The problem at this site on copper resistance protein C, from Enterobacteriaceae, was one of mixed chemistry: a phenylalanine and a few valines lay among glycine-containing loops and charges of both signs. A binder had to cover nonpolar surface without stranding the polar groups beside it. All structures and binding effects described here came from modeling, and none was tested experimentally.

Target sequence: MVFGARQLTFLAVIASFTPSTVFAHAHLVSQTPAADVTVTPAPSKLTLSFSEGVEPGFSGVTLNGPQQQKPATGKVQLAAGNAKTLIVPLETVLTAGDWRVDWHVVSVDGHKTHGSYRFHVK

Starting binder: SSSSSSDDGWYPPGFTDENIRRATRRLRRKRREYRRRNGLGPEQFTNEDYEIVFREVMRELLAE

This is the structural model for those sequences.
Amino acid sequence: MVFGARQLTFLAVIASFTPSTVFAHAHLVSQTPAADVTVTPAPSKLTLSFSEGVEPGFSGVTLNGPQQQKPATGKVQLAAGNAKTLIVPLETVLTAGDWRVDWHVVSVDGHKTHGSYRFHVK
Amino acid sequence: SSSSSSDDGWYPPGFTDENIRRATRRLRRKRREYRRRNGLGPEQFTNEDYEIVFREVMRELLAE
Repeated sequence: MVFGARQLTFLAVIASFTPSTVFAHAHLVSQTPAADVTVTPAPSKLTLSFSEGVEPGFSGVTLNGPQQQKPATGKVQLAAGNAKTLIVPLETVLTAGDWRVDWHVVSVDGHKTHGSYRFHVK
Repeated sequence: SSSSSSDDGWYPPGFTDENIRRATRRLRRKRREYRRRNGLGPEQFTNEDYEIVFREVMRELLAE
């Protein structure tokens, strides 16, 4: 008597995946000036590019410079045709020294993120 | 210690994490409607158009 009982293959083919996890949080992908670089002359605007579309109406930056300077910026806006890139006009000339950009954004899916980076003005 | 102005960089007064998601969904719908009404392609939707839509959504949600 030989039994070839291979009945264990009713194993679920349901390798059905949960929906792929989507990161709805915007992460800073690139910026100008880039993090930790030295630039000359001082920039006239900042550009922040994110992994997700962002809502400029709920987003912003704070600049922190030498001698505890906190100059105001122009109105934060999207780059033309690009919902992932914020443009921050600078209405003053940044002085030589180290600058920290503290940013906060709300993605188009309503998730908030924040972060910071630095650059140096020669 | 509850001056909270540091946190206001995230939201206008009266907004929370909960209603921010409502705001972003409504913004998406209102942008789409605005573009359709004005015959605008996505590349023709300016920051000035955004301001119009954003103010409308803010007014509606804060009135609720």

The 64-residue binder began with a long loop, followed by two helices. Each trial mutated the binder and was compared with the parent, the best design up to that point.

Trial 1 combined S5A in the opening loop with I20L in helix 1, for a predicted gain. Position 5 had no lasting target contact in either form. I20 had touched only target F58, whereas leucine also reached target V106 and K112, and binder F15 replaced P12 against F58. Leucine branches farther from the backbone, which may have let it span this patch better. Both mutations were carried forward.

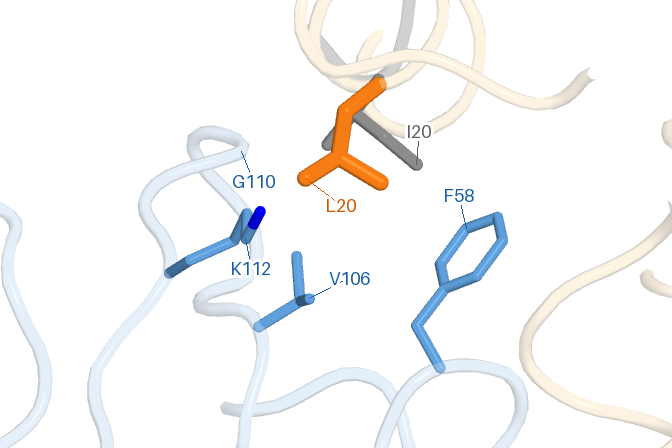
I20L beside target F58, V106, G110 and K112, with the old side chain gray, the new one orange and the target residues blue. Here and below, any dashes link polar atoms that lie close in one sampled model; only those that persist from model to model count as bonds in the text.

Trial 2, T24A in helix 1 with Y50F in helix 2, underperformed in silico. Alanine traded threonine's contacts with target V108 and G110 for one with D109. Y50 had rested against target P56 and hydrogen-bonded to E55 and the G57 backbone; phenylalanine, lacking the hydroxyl, met target L78 instead. Either change could have loosened the fit.

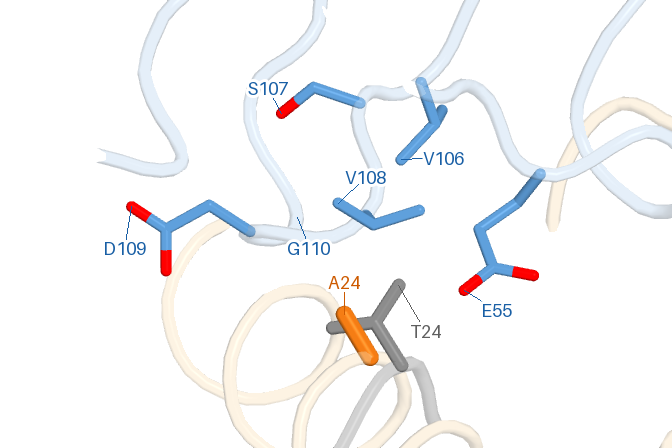
T24A near target E55 and the stretch from V106 to G110.

In trial 3, F15N, R28S and N47L brought a predicted loss. Loop residue 15 left target F58, and serine in helix 1 lost arginine's salt bridge to target D109 and hydrogen bond to the V108 backbone. In helix 2, leucine lay against target K75 and Q77 but could not reproduce asparagine's bond to the L78 backbone. Binder D17 also lost its salt bridge to target K112.

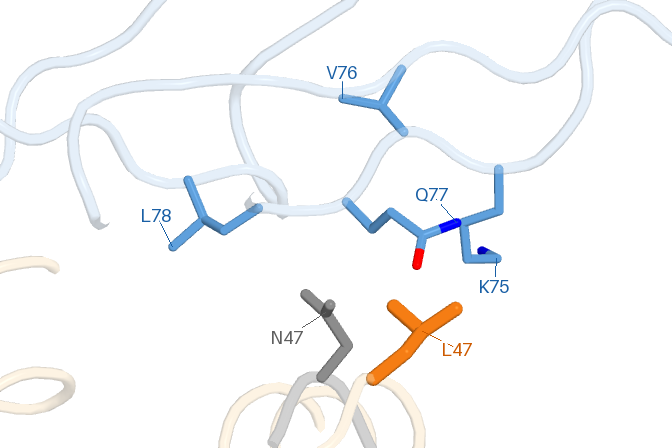
N47L with target K75, V76, Q77 and L78.

Trial 4 introduced L27I, R28F and F54L and fell short of the parent in silico. I27 kept its contact with target E55 and added F58, but F28 found no stable partner in place of target D109 and V108. In helix 2, L54 still touched target F58 but no longer G57. Binder R31 lost its salt bridge to target E55, so added hydrophobicity had apparently come at the expense of charge pairing.

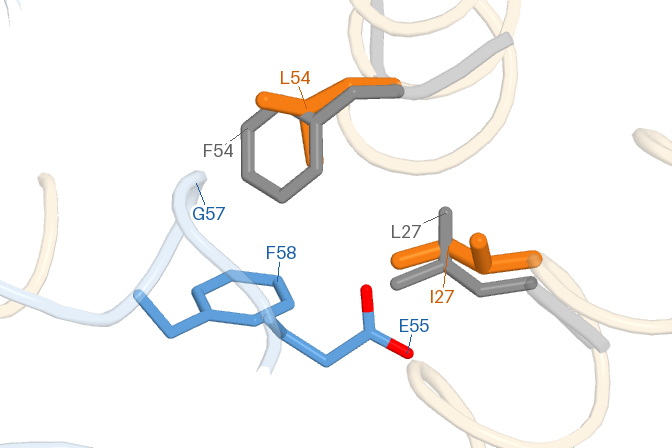
L27I and F54L alongside target E55, G57 and F58.

A large predicted loss followed T24V, R31Y and F54M in trial 5. V24 added contacts with target E55 and F58, and M54 retained those of phenylalanine. Y31, however, disengaged from target E55, and binder R28 switched to that glutamate, abandoning target D109. One arginine was left where two had served separate carboxylates, a plausible part of the cost.

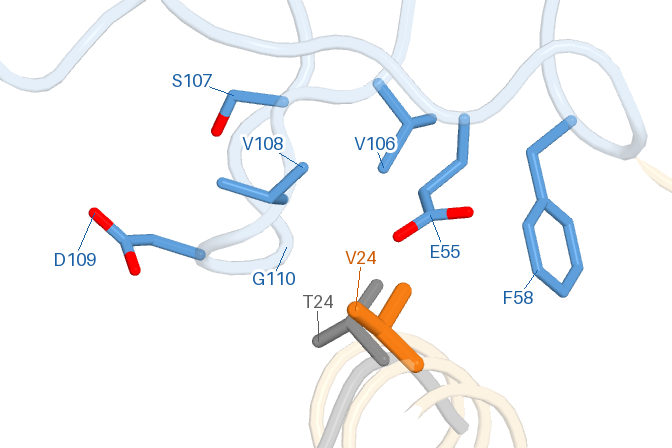
T24V amid target E55, F58 and V106 through G110.

Trial 6 made R28K, R31K and E51D, and the variant outperformed the parent in silico. The lysines kept the salt bridges to target D109 and E55, while D51 in helix 2 kept the one to target K75. Position 28 lost its hydrogen bond to the target backbone, and binder P12 returned to target F58. These small differences did not clearly explain the result, though every charge had been preserved. All three mutations entered the parent.

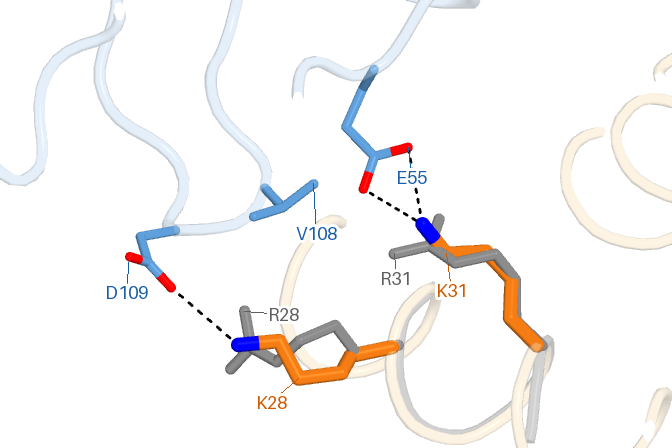
R28K and R31K with target E55, V108 and D109.

With Y11E, Y50K and F54L, trial 7 underperformed severely in silico. The model could not place the binder reliably, so no new contacts could be read. In the parent, Y11 and F54 had touched target F58, and Y50 had engaged target E55, P56 and G57. Removing three aromatic rings while introducing two charges probably disrupted the fit around that loop.

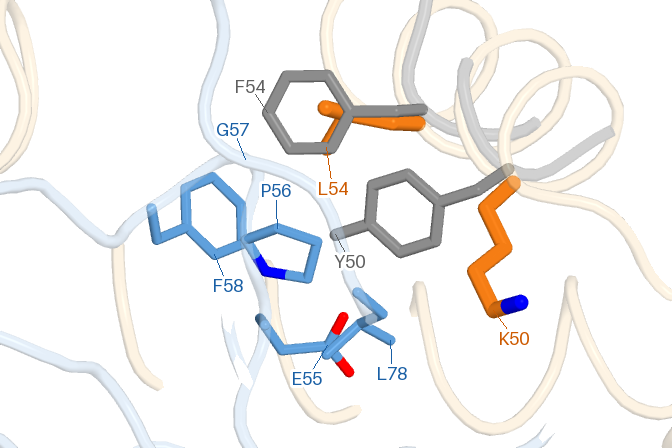
F54L and Y50K shown with target E55 through F58 and L78.

Trial 8, comprising A5L, R21M and E43K, left predicted binding essentially unchanged. L5 stayed off the target, M21 in helix 1 settled against target G110, which arginine had only grazed, and loop position 43 brushed target G81 with either charge. These positions seemed peripheral, and the parent was kept.

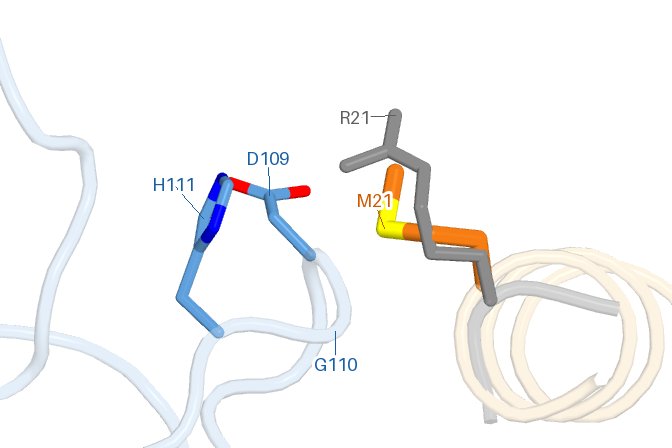
R21M next to target D109, G110 and H111.

Trial 9 placed D17E, L20M and K31F in helix 1, at a large predicted loss. E17 still touched target K112 but no longer formed a salt bridge, and M20 retained target F58 and V106 while losing K112. F31 had no steady partner in place of target E55. The binder shifted on the target, perhaps because charge pairs near both ends of the helix were gone.

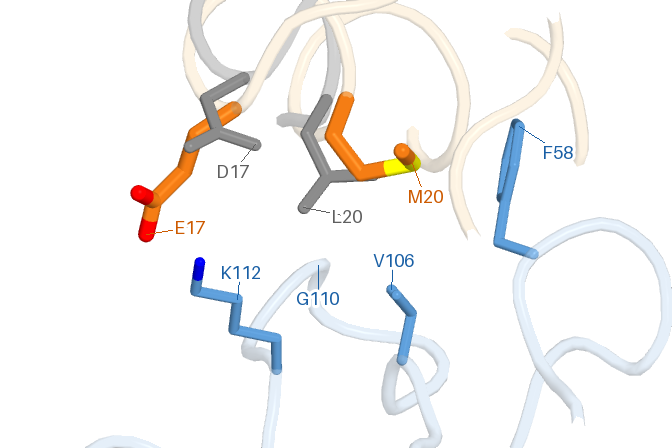
L20M and D17E with target F58, V106, G110 and K112.

W10Y and F54P, in trial 10, together underperformed in silico. Y10 kept tryptophan's contact with target H104 but exchanged K112 for H114. The binder moved, and its Y11 left target F58 for H104, V105 and V106. P54 still met target G57 and F58, but proline lacks a backbone NH and may have strained helix 2.

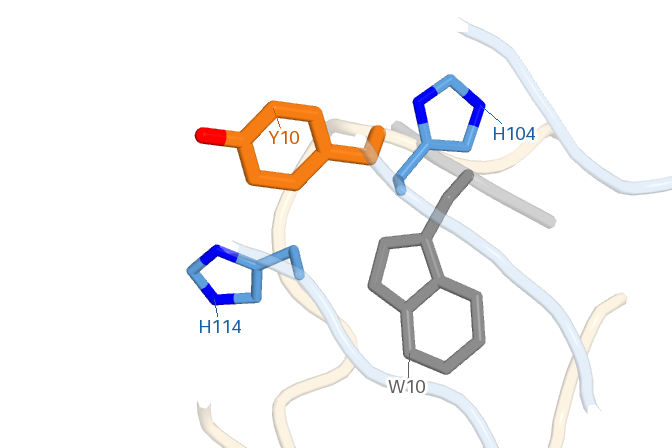
W10Y near target H104 and H114, with the old binder superimposed on the new pose.

Trial 11 tested D17W, L20E and A23G, and the predicted loss was large. W17 lay against target K112 without aspartate's charge pairing. E20 stayed near target V106 and K112 but lost F58, which G23 now scarcely reached. A carboxylate beside nonpolar surface and a flexible glycine within helix 1 were both likely liabilities.

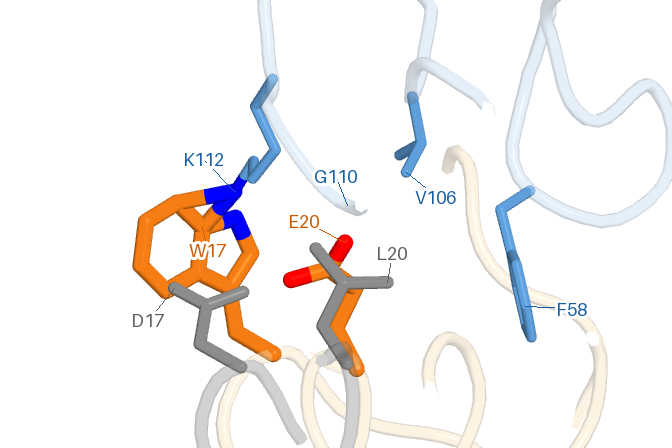
L20E and D17W among target F58, V106, G110 and K112.

Trial 12 carried D17G, K28F and K31R and gave a predicted loss. R31 maintained the salt bridge to target E55, but G17 and F28 lost those to target K112 and D109 and made no lasting replacements. The binder shifted, and its new contacts with target V106, V108 and G110 apparently did not compensate.

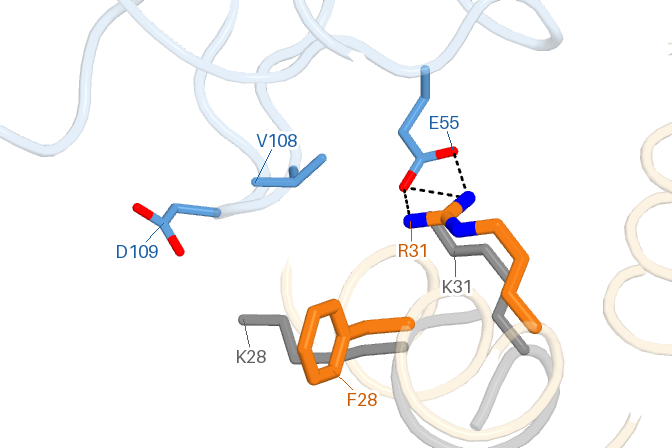
K31R and K28F with target E55, V108 and D109.

In trial 13, D8N, W10F and Y11I in the opening loop produced a predicted gain. D8 had been unengaged, whereas N8 touched target G60 and hydrogen-bonded to the V61 backbone. F10 gave up tryptophan's contacts with target H104 and K112 and formed a main-chain hydrogen bond with G57. I11 extended tyrosine's contact with target F58 to V106 and K112, and binder S6 and D7 bonded to the backbone of target T73. The loop seemed to have settled into a closer fit, although no one mutation could be credited. All three were retained.

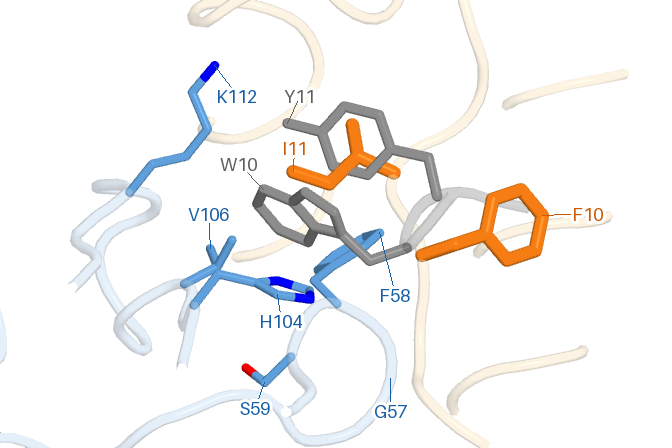
W10F and Y11I with target G57, F58, S59, H104, V106 and K112.

Trial 14, with S4V, D17E and L20M, underperformed the new parent in silico. V4 lost serine's faint contact with target K70 and A72. E17 dropped the salt bridge to target K112 and only skimmed H111, while M20 exchanged target K112 for G110. Binder S6 and D7 also lost hydrogen bonds to the target backbone, so the cost may have been spread across loop and helix.

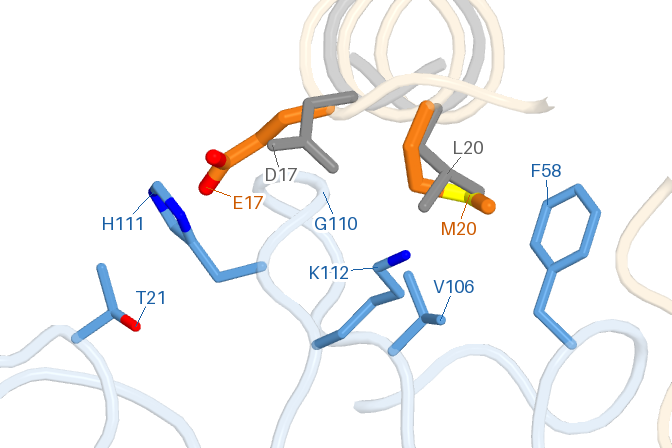
L20M and D17E near target T21, F58, V106, G110, H111 and K112.

Pairing D17E with K31Y in trial 15 led to a predicted loss. Y31 touched and hydrogen-bonded to target E55, but without lysine's charge. E17 again missed target K112, suggesting that the extra methylene misplaced its carboxylate. The backbone bonds of binder S6 and D7 disappeared too, even though the loop was unmutated.

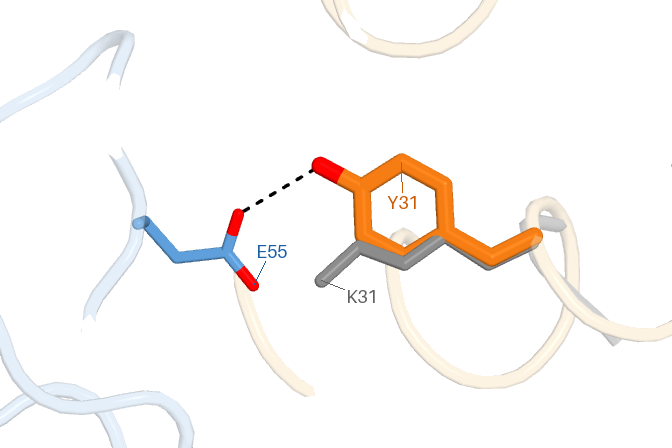
K31Y beside target E55.

Trial 16 combined A5Y, F10L and L20M and underperformed in silico. Y5 lost alanine's slight contact with target A72, L10 lost the main-chain bond to target G57, and M20 again traded target K112 for G110. Binder G9 gained a hydrogen bond to target H104, but S6 and D7 lost theirs to target T73. The loop's arrangement appeared easy to disturb.

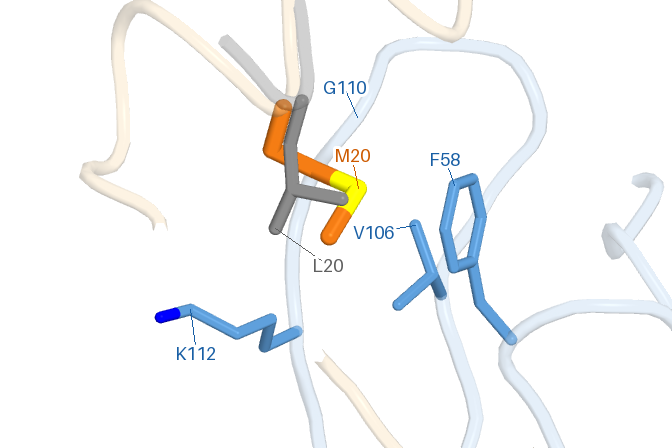
L20M with target F58, V106, G110 and K112.

The best design overall came from trial 13 and carried S5A, D8N, W10F, Y11I, I20L, R28K, R31K and E51D. It showed a large predicted gain over the start, with a confidently modeled interface.

Final binder: SSSSASDNGFIPPGFTDENLRRATRRLKRKKREYRRRNGLGPEQFTNEDYDIVFREVMRELLAE

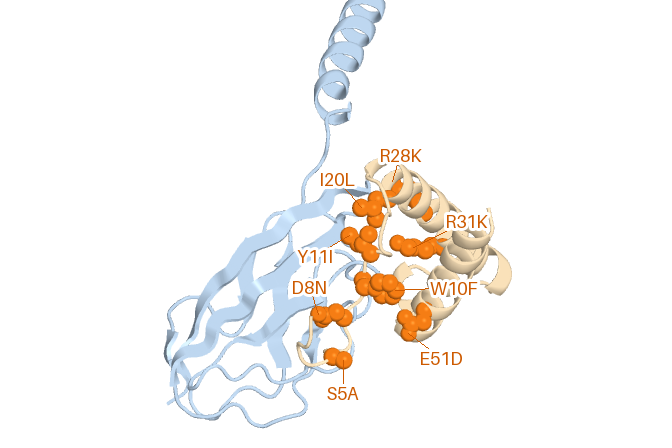
The whole final complex, with the target pale blue, the binder pale orange and side chains that differ from the start as orange spheres.

The predictions favored a nonpolar center on target F58, formed by binder I11, F15, L20, A23, F54 and M58, with I11 and L20 also reaching target V106 and K112. Around it they favored complementary charges: binder D17 for target K112, K28 for D109, K31 for E55 and D51 for K75. Polar groups of binder N8, T24, N47 and Y50 engaged the target backbone, and binder residues 6 to 10 lay along the target, held largely by backbone hydrogen bonds.

Because mutations always came in groups, the cautions remained inferences. The predictions argued against aromatic residues at binder positions 28 and 31, lengthening or removing D17, methionine or glutamate at 20, and replacing Y50 or F54. The best modeled binder kept hydrophobic side chains on the central patch and a partner for each of those surrounding charges.